# Editing a minibinder against phosphoglycolate phosphatase

A methionine sat in a surface loop of the target, a phosphoglycolate phosphatase from Acidobacteriota, between a proline and a short helix. This patch was the site for a 76-residue minibinder. All structures and binding effects described here were predicted by computation, and none was measured.

Target sequence: MAGSDTSQLCRDADAFIFDIDGTLLNTHDLVHYRALNLAMREAYGVDTTIDGVPYHGMTDLSILRASVALAGVTGLEFEAKLPEALGVVRREVEQNSATLDPKVCDGIPETLEKLQRKGKLLGVASGNLETVGWHKVAAAGLRSFFSFGFFSDHSERRADIFRNAVREVKQRCGSEARVCFVGDTPADIEAARESGANIVSVCSGTYKREELMAFAPDLCLKSCMELQEWL

Starting binder: MSEEKLKKLLELMKKGIEAARAGDKAAAHKYFLDYAEVYGGEEAKKIIKKYLAAIEAIVQFYPEQFEIAIKFYLKQ

The binder's third helix lay along the target helix bearing R65, A66, A69 and L70. The following binder loop reached target M58, A187 and E190, and the fourth helix met target G52, V53, P54 and Y207. Each design was compared with the reference, meaning the best design so far, which at first was the starting binder.

## A54->E

With A54->E, the design was expected to be a much weaker binder. Binder A54, in the third helix, had rested against target L70, and the glutamate variant could not be placed reliably on the target. A longer, charged side chain probably suited this close, nonpolar contact poorly.

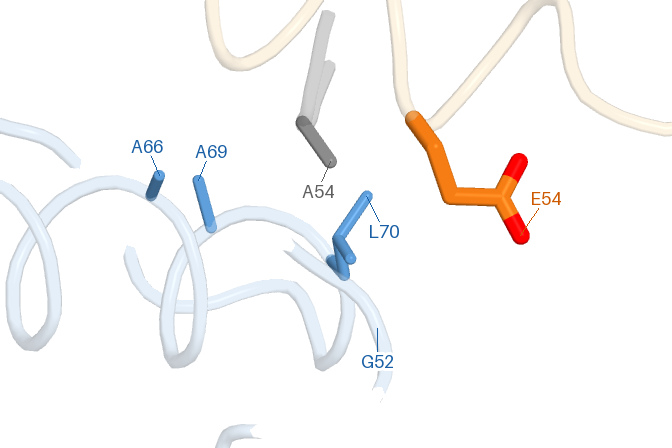
Binder edit A54->E near target G52, A66, A69 and L70, with the old side chain in gray, the new one in orange and target residues in blue. Throughout, dashed lines are the polar contacts of just the one model drawn; the text goes by what most predictions agree on, which may be fewer bonds.

## A54->W

A54->W was also expected to give a much weaker binder. The alanine's contact with target L70 again gave way to an uncertain binding arrangement. Tryptophan is largely nonpolar, so size seemed a likelier common cause than charge.

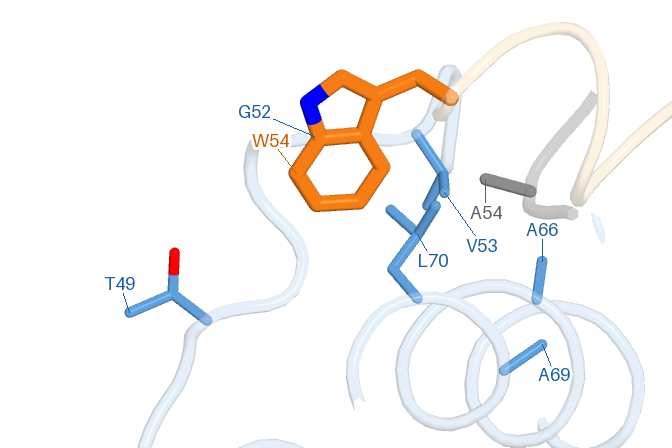
Binder edit A54->W with target T49, G52, V53, A66, A69 and L70.

## I58->Y

The I58->Y design was expected to bind far more weakly than the reference. Binder I58, in the third helix, had nestled among target P54, M58 and A66. Tyrosine kept the proline and methionine but lost A66, while binder E64 moved near the similarly charged target E190 and E194. The long, flat ring may have fitted a hollow suited to a branched aliphatic group badly, shifting its neighbours.

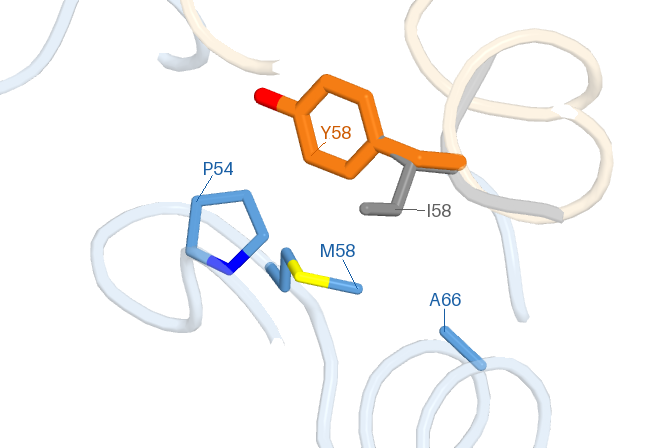
Binder edit I58->Y with target P54, M58 and A66.

## A53->V/A54->L

A much weaker binder was expected from A53->V/A54->L. These adjacent third-helix alanines had touched target A69 and L70 respectively, and enlarging both left no dependable model of the complex. The effects could not be separated, but the result agreed with a shortage of room at binder position 54, even for an aliphatic side chain.

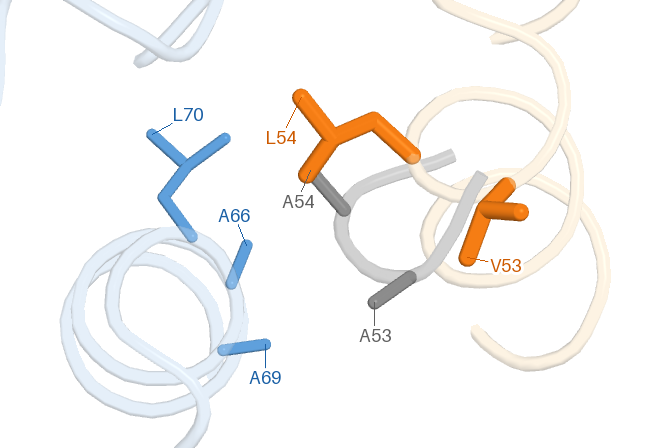
Binder edits A53->V/A54->L with target A66, A69 and L70.

## F61->W

F61->W was expected to make the design a much weaker binder. At the end of the third helix, both rings lay against target R65, E156 and R157, whose long side chains can offer a surface to aromatics. Nearby, binder Y62 exchanged target A187 for R157, and binder E64 lost target F215. The larger indole may have displaced the adjoining loop, though these small shifts hardly explained so large a decline.

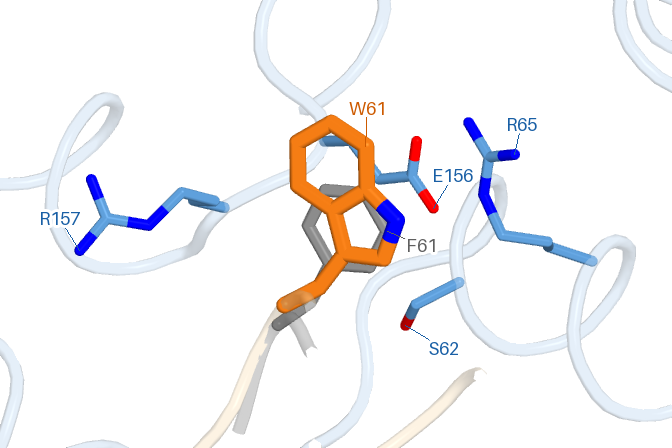
Binder edit F61->W with target S62, R65, E156 and R157.

## A53->W/I68->T

The design carrying A53->W/I68->T was expected to be a far weaker binder. Binder W53 kept the alanine's contact with target A69 and added L70. In the fourth helix, binder I68 had leaned on target Y207, whereas the smaller, polar threonine met target P54 instead. Binder Y51 and A57 also lost target L70 and R65 respectively. Either a displaced third helix or the missing isoleucine contact could have been responsible.

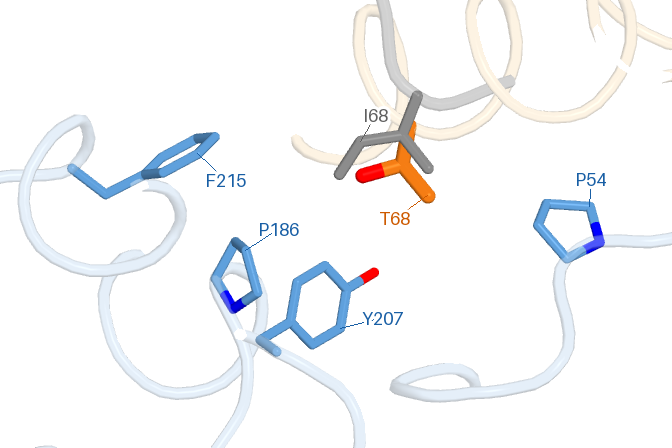
Binder edit I68->T with target P54, P186, Y207 and F215.

## A53->E/Y73->F

A53->E/Y73->F was expected to yield a stronger binder, and it became the reference. Binder E53 retained target A69 and extended to T74. Binder Y73, in the fourth helix, had touched target G52 and hydrogen-bonded to its backbone. Phenylalanine, lacking the hydroxyl, lay against target V53 and P54 instead. Trading the hydrogen bond for nonpolar contact may have helped, but neither edit was tested alone.

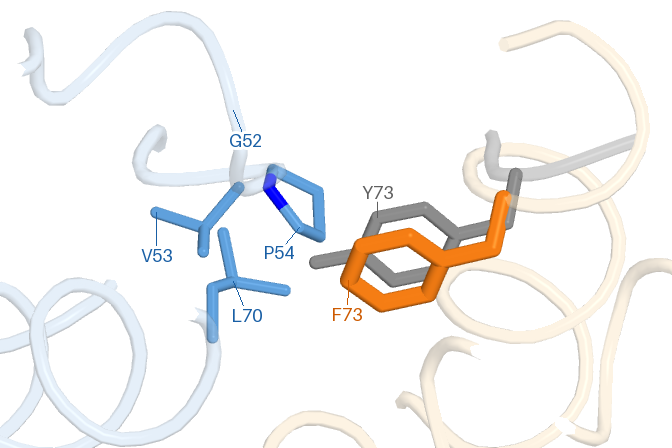
Binder edit Y73->F with target G52, V53, P54 and L70.

## Y62->N/Q65->T

After Y62->N/Q65->T, the design was expected to be an about equally strong binder, and the reference stayed. Both positions lay in the loop between the third and fourth helices. Binder Y62 had touched target M58, S62 and A187 and formed hydrogen bonds with T59 and S62. Asparagine kept only a hydrogen bond to S62. Binder Q65 had grazed the target loop around M58, and threonine made no lasting contact. The tyrosine's network was apparently dispensable, unless the edits offset each other.

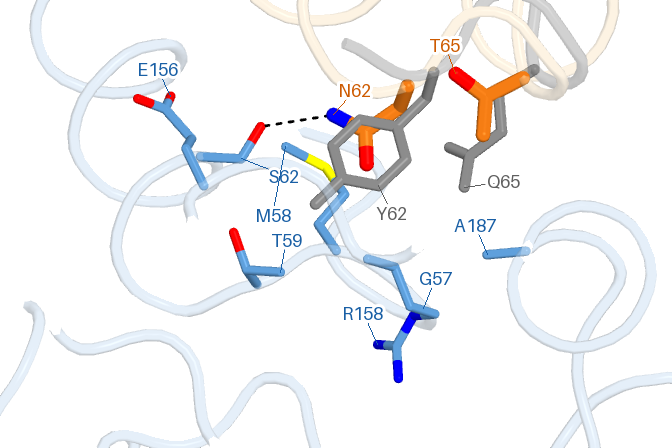
Binder edits Y62->N/Q65->T with target G57, M58, T59, S62, E156, R158 and A187.

## E53->R/F72->L

With E53->R/F72->L, a much weaker binder was expected. Binder E53 had met target A69 and T74, and binder F72, in the fourth helix, had covered target G52, V53 and P54. The variant had no reliable placement. Leucine may have covered that stretch less well than a flat ring, but the charge reversal could also have contributed.

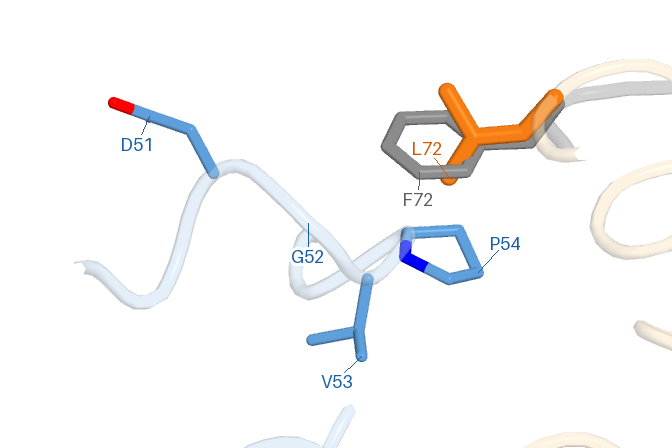
Binder edit F72->L with target D51, G52, V53 and P54.

## E64->K/F72->P

E64->K/F72->P was likewise expected to be a far weaker binder. Binder loop residue E64 had lain against target A187, E190 and F215, and F72 against the stretch from target G52 to P54. No trustworthy complex emerged. Lysine might seem a good partner for target E190, but proline removed the aromatic ring and could have disrupted the fourth helix, so the lysine's own effect remained unknown.

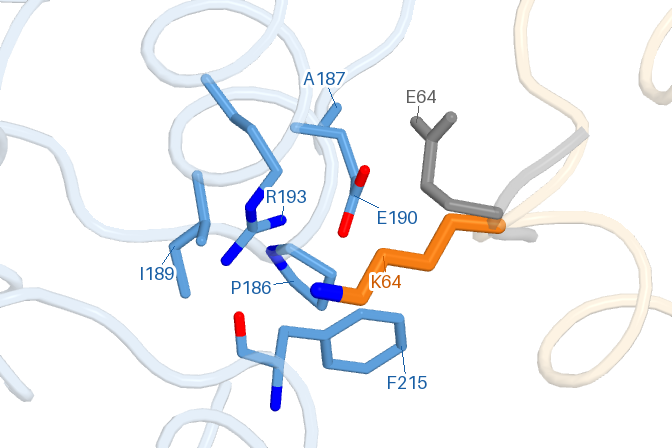
Binder edit E64->K, with the variant laid onto the earlier design's pose, beside target P186, A187, I189, E190, R193 and F215.

## Y51->K/Y62->Q

The Y51->K/Y62->Q design was expected to be a stronger binder and replaced the reference, keeping E53 and F73. Binder Y51, in the third helix, had rested on target L70, which lysine only brushed. Binder Q62 kept contact with target M58 but gave up the tyrosine's hydrogen bonds and other partners. Binder F73 also left target V53 and P54. These losses did not explain the gain, although the result again suggested that position 62 did not need a ring.

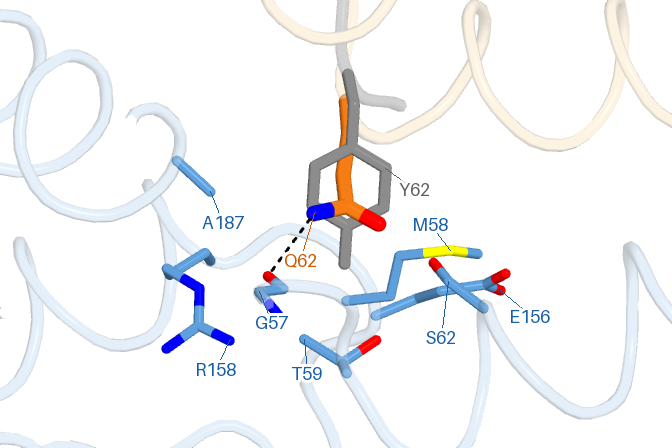
Binder edit Y62->Q with target G57, M58, T59, S62, E156, R158 and A187.

## R21->E

R21->E was expected to produce a much weaker binder. Binder R21, in the first helix, had sat near target R157, so reversing its charge might have replaced repulsion with attraction. The glutamate, however, found no steady partner on the target. Binder I68 lost target Y207, while binder F73 gained target L70. The arginine may have had an indirect structural role.

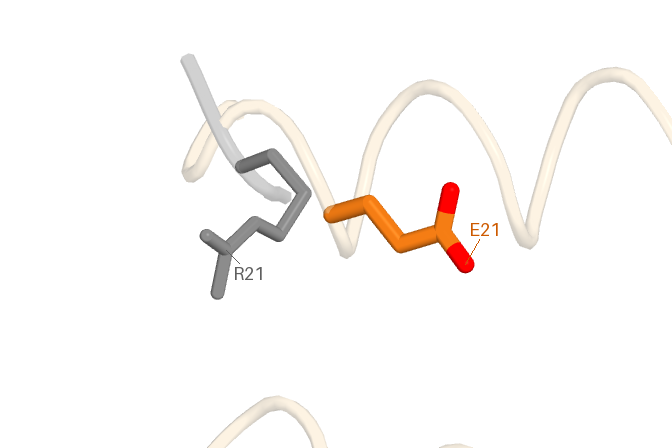
Binder edit R21->E, with the old binder laid onto the new pose and no target residue close enough to draw.

## Q65->M

With Q65->M, the design was expected to be a stronger binder, and it became the reference. Binder loop residue Q65 had only skimmed target H56, G57, M58, A187 and Y207. Methionine settled against target P54 and M58. A flexible, nonpolar side chain of similar length probably matched those residues better than an amide, extending the hydrophobic patch around binder I58.

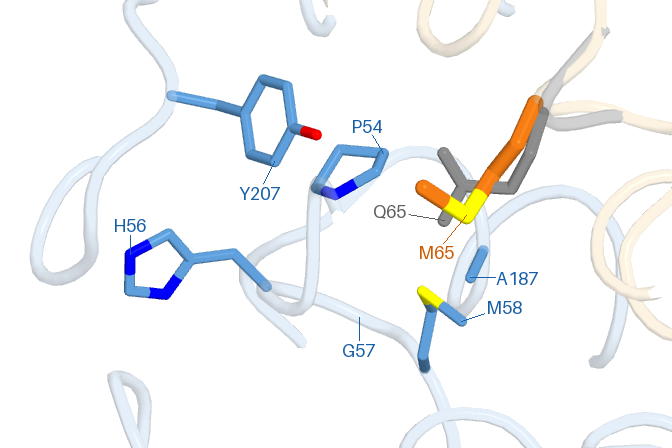
Binder edit Q65->M with target P54, H56, G57, M58, A187 and Y207.

## E64->H

A much weaker binder was expected from E64->H. Histidine kept binder E64's contacts with target A187 and E190 and added P186 and F215. Binder F73 regained target V53 and P54, but binder I68 lost target Y207. The ring may have unsettled the loop and the neighbouring helix. Neither the added contacts nor the removal of a negative charge beside target E190 secured a predicted benefit.

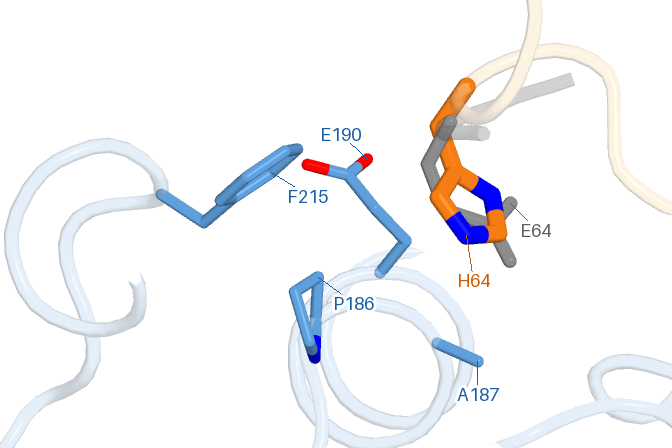
Binder edit E64->H with target P186, A187, E190 and F215.

## R21->Q

The R21->Q design was expected to be a far weaker binder. Neutral glutamine removed the like-charge pairing of binder R21 with target R157 but made no stable target contact, while binder F73 picked up target V53 and P54. The contacts did not account for the decline. Together with the glutamate result, it suggested that the arginine mattered in some way beyond its direct contacts.

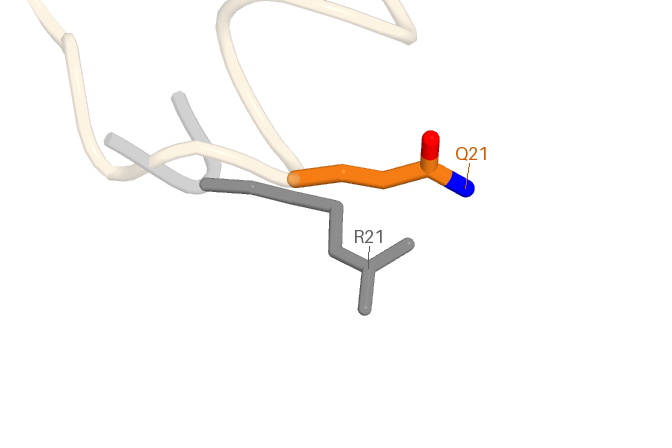
Binder edit R21->Q, with the old binder laid onto the new pose and no target residue near enough to show.

## The best design

The best design carried Y51->K/A53->E/Y62->Q/Q65->M/Y73->F. It was expected to be a much stronger binder than the starting sequence, and its interface was modelled with confidence.

Final binder: MSEEKLKKLLELMKKGIEAARAGDKAAAHKYFLDYAEVYGGEEAKKIIKKKLEAIEAIVQFQPEMFEIAIKFFLKQ

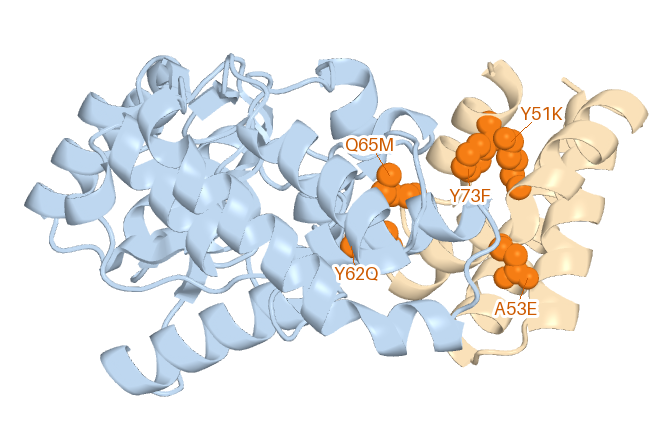
The whole final complex, with the target in pale blue, the binder in pale orange and side chains that differ from the start as orange spheres.

## What the predictions favor

The predictions favored a closely fitted, mostly nonpolar interface around target P54 and M58. Binder I58 supplied a branched aliphatic group and M65 a flexible one, while the ring of binder F72 covered target G52 to P54. Binder I68 met target P186 and Y207. Positions 68 and 72 were changed only in paired edits, so the case for keeping their side chains was less direct.

Along the target helix, the predictions favored a small residue at binder position 54, against target L70. Binder A57, never edited, lay against target R65 and A66, and phenylalanine was preferred to tryptophan at binder position 61. The binder's starting tyrosines at 51, 62 and 73 were replaceable, with the gains coming from paired edits.

The changes to avoid were added bulk at binder positions 54, 58 and 61, and replacement of binder R21 or E64 merely because a like charge lay nearby. At this site, more contacts did not reliably mean stronger predicted binding.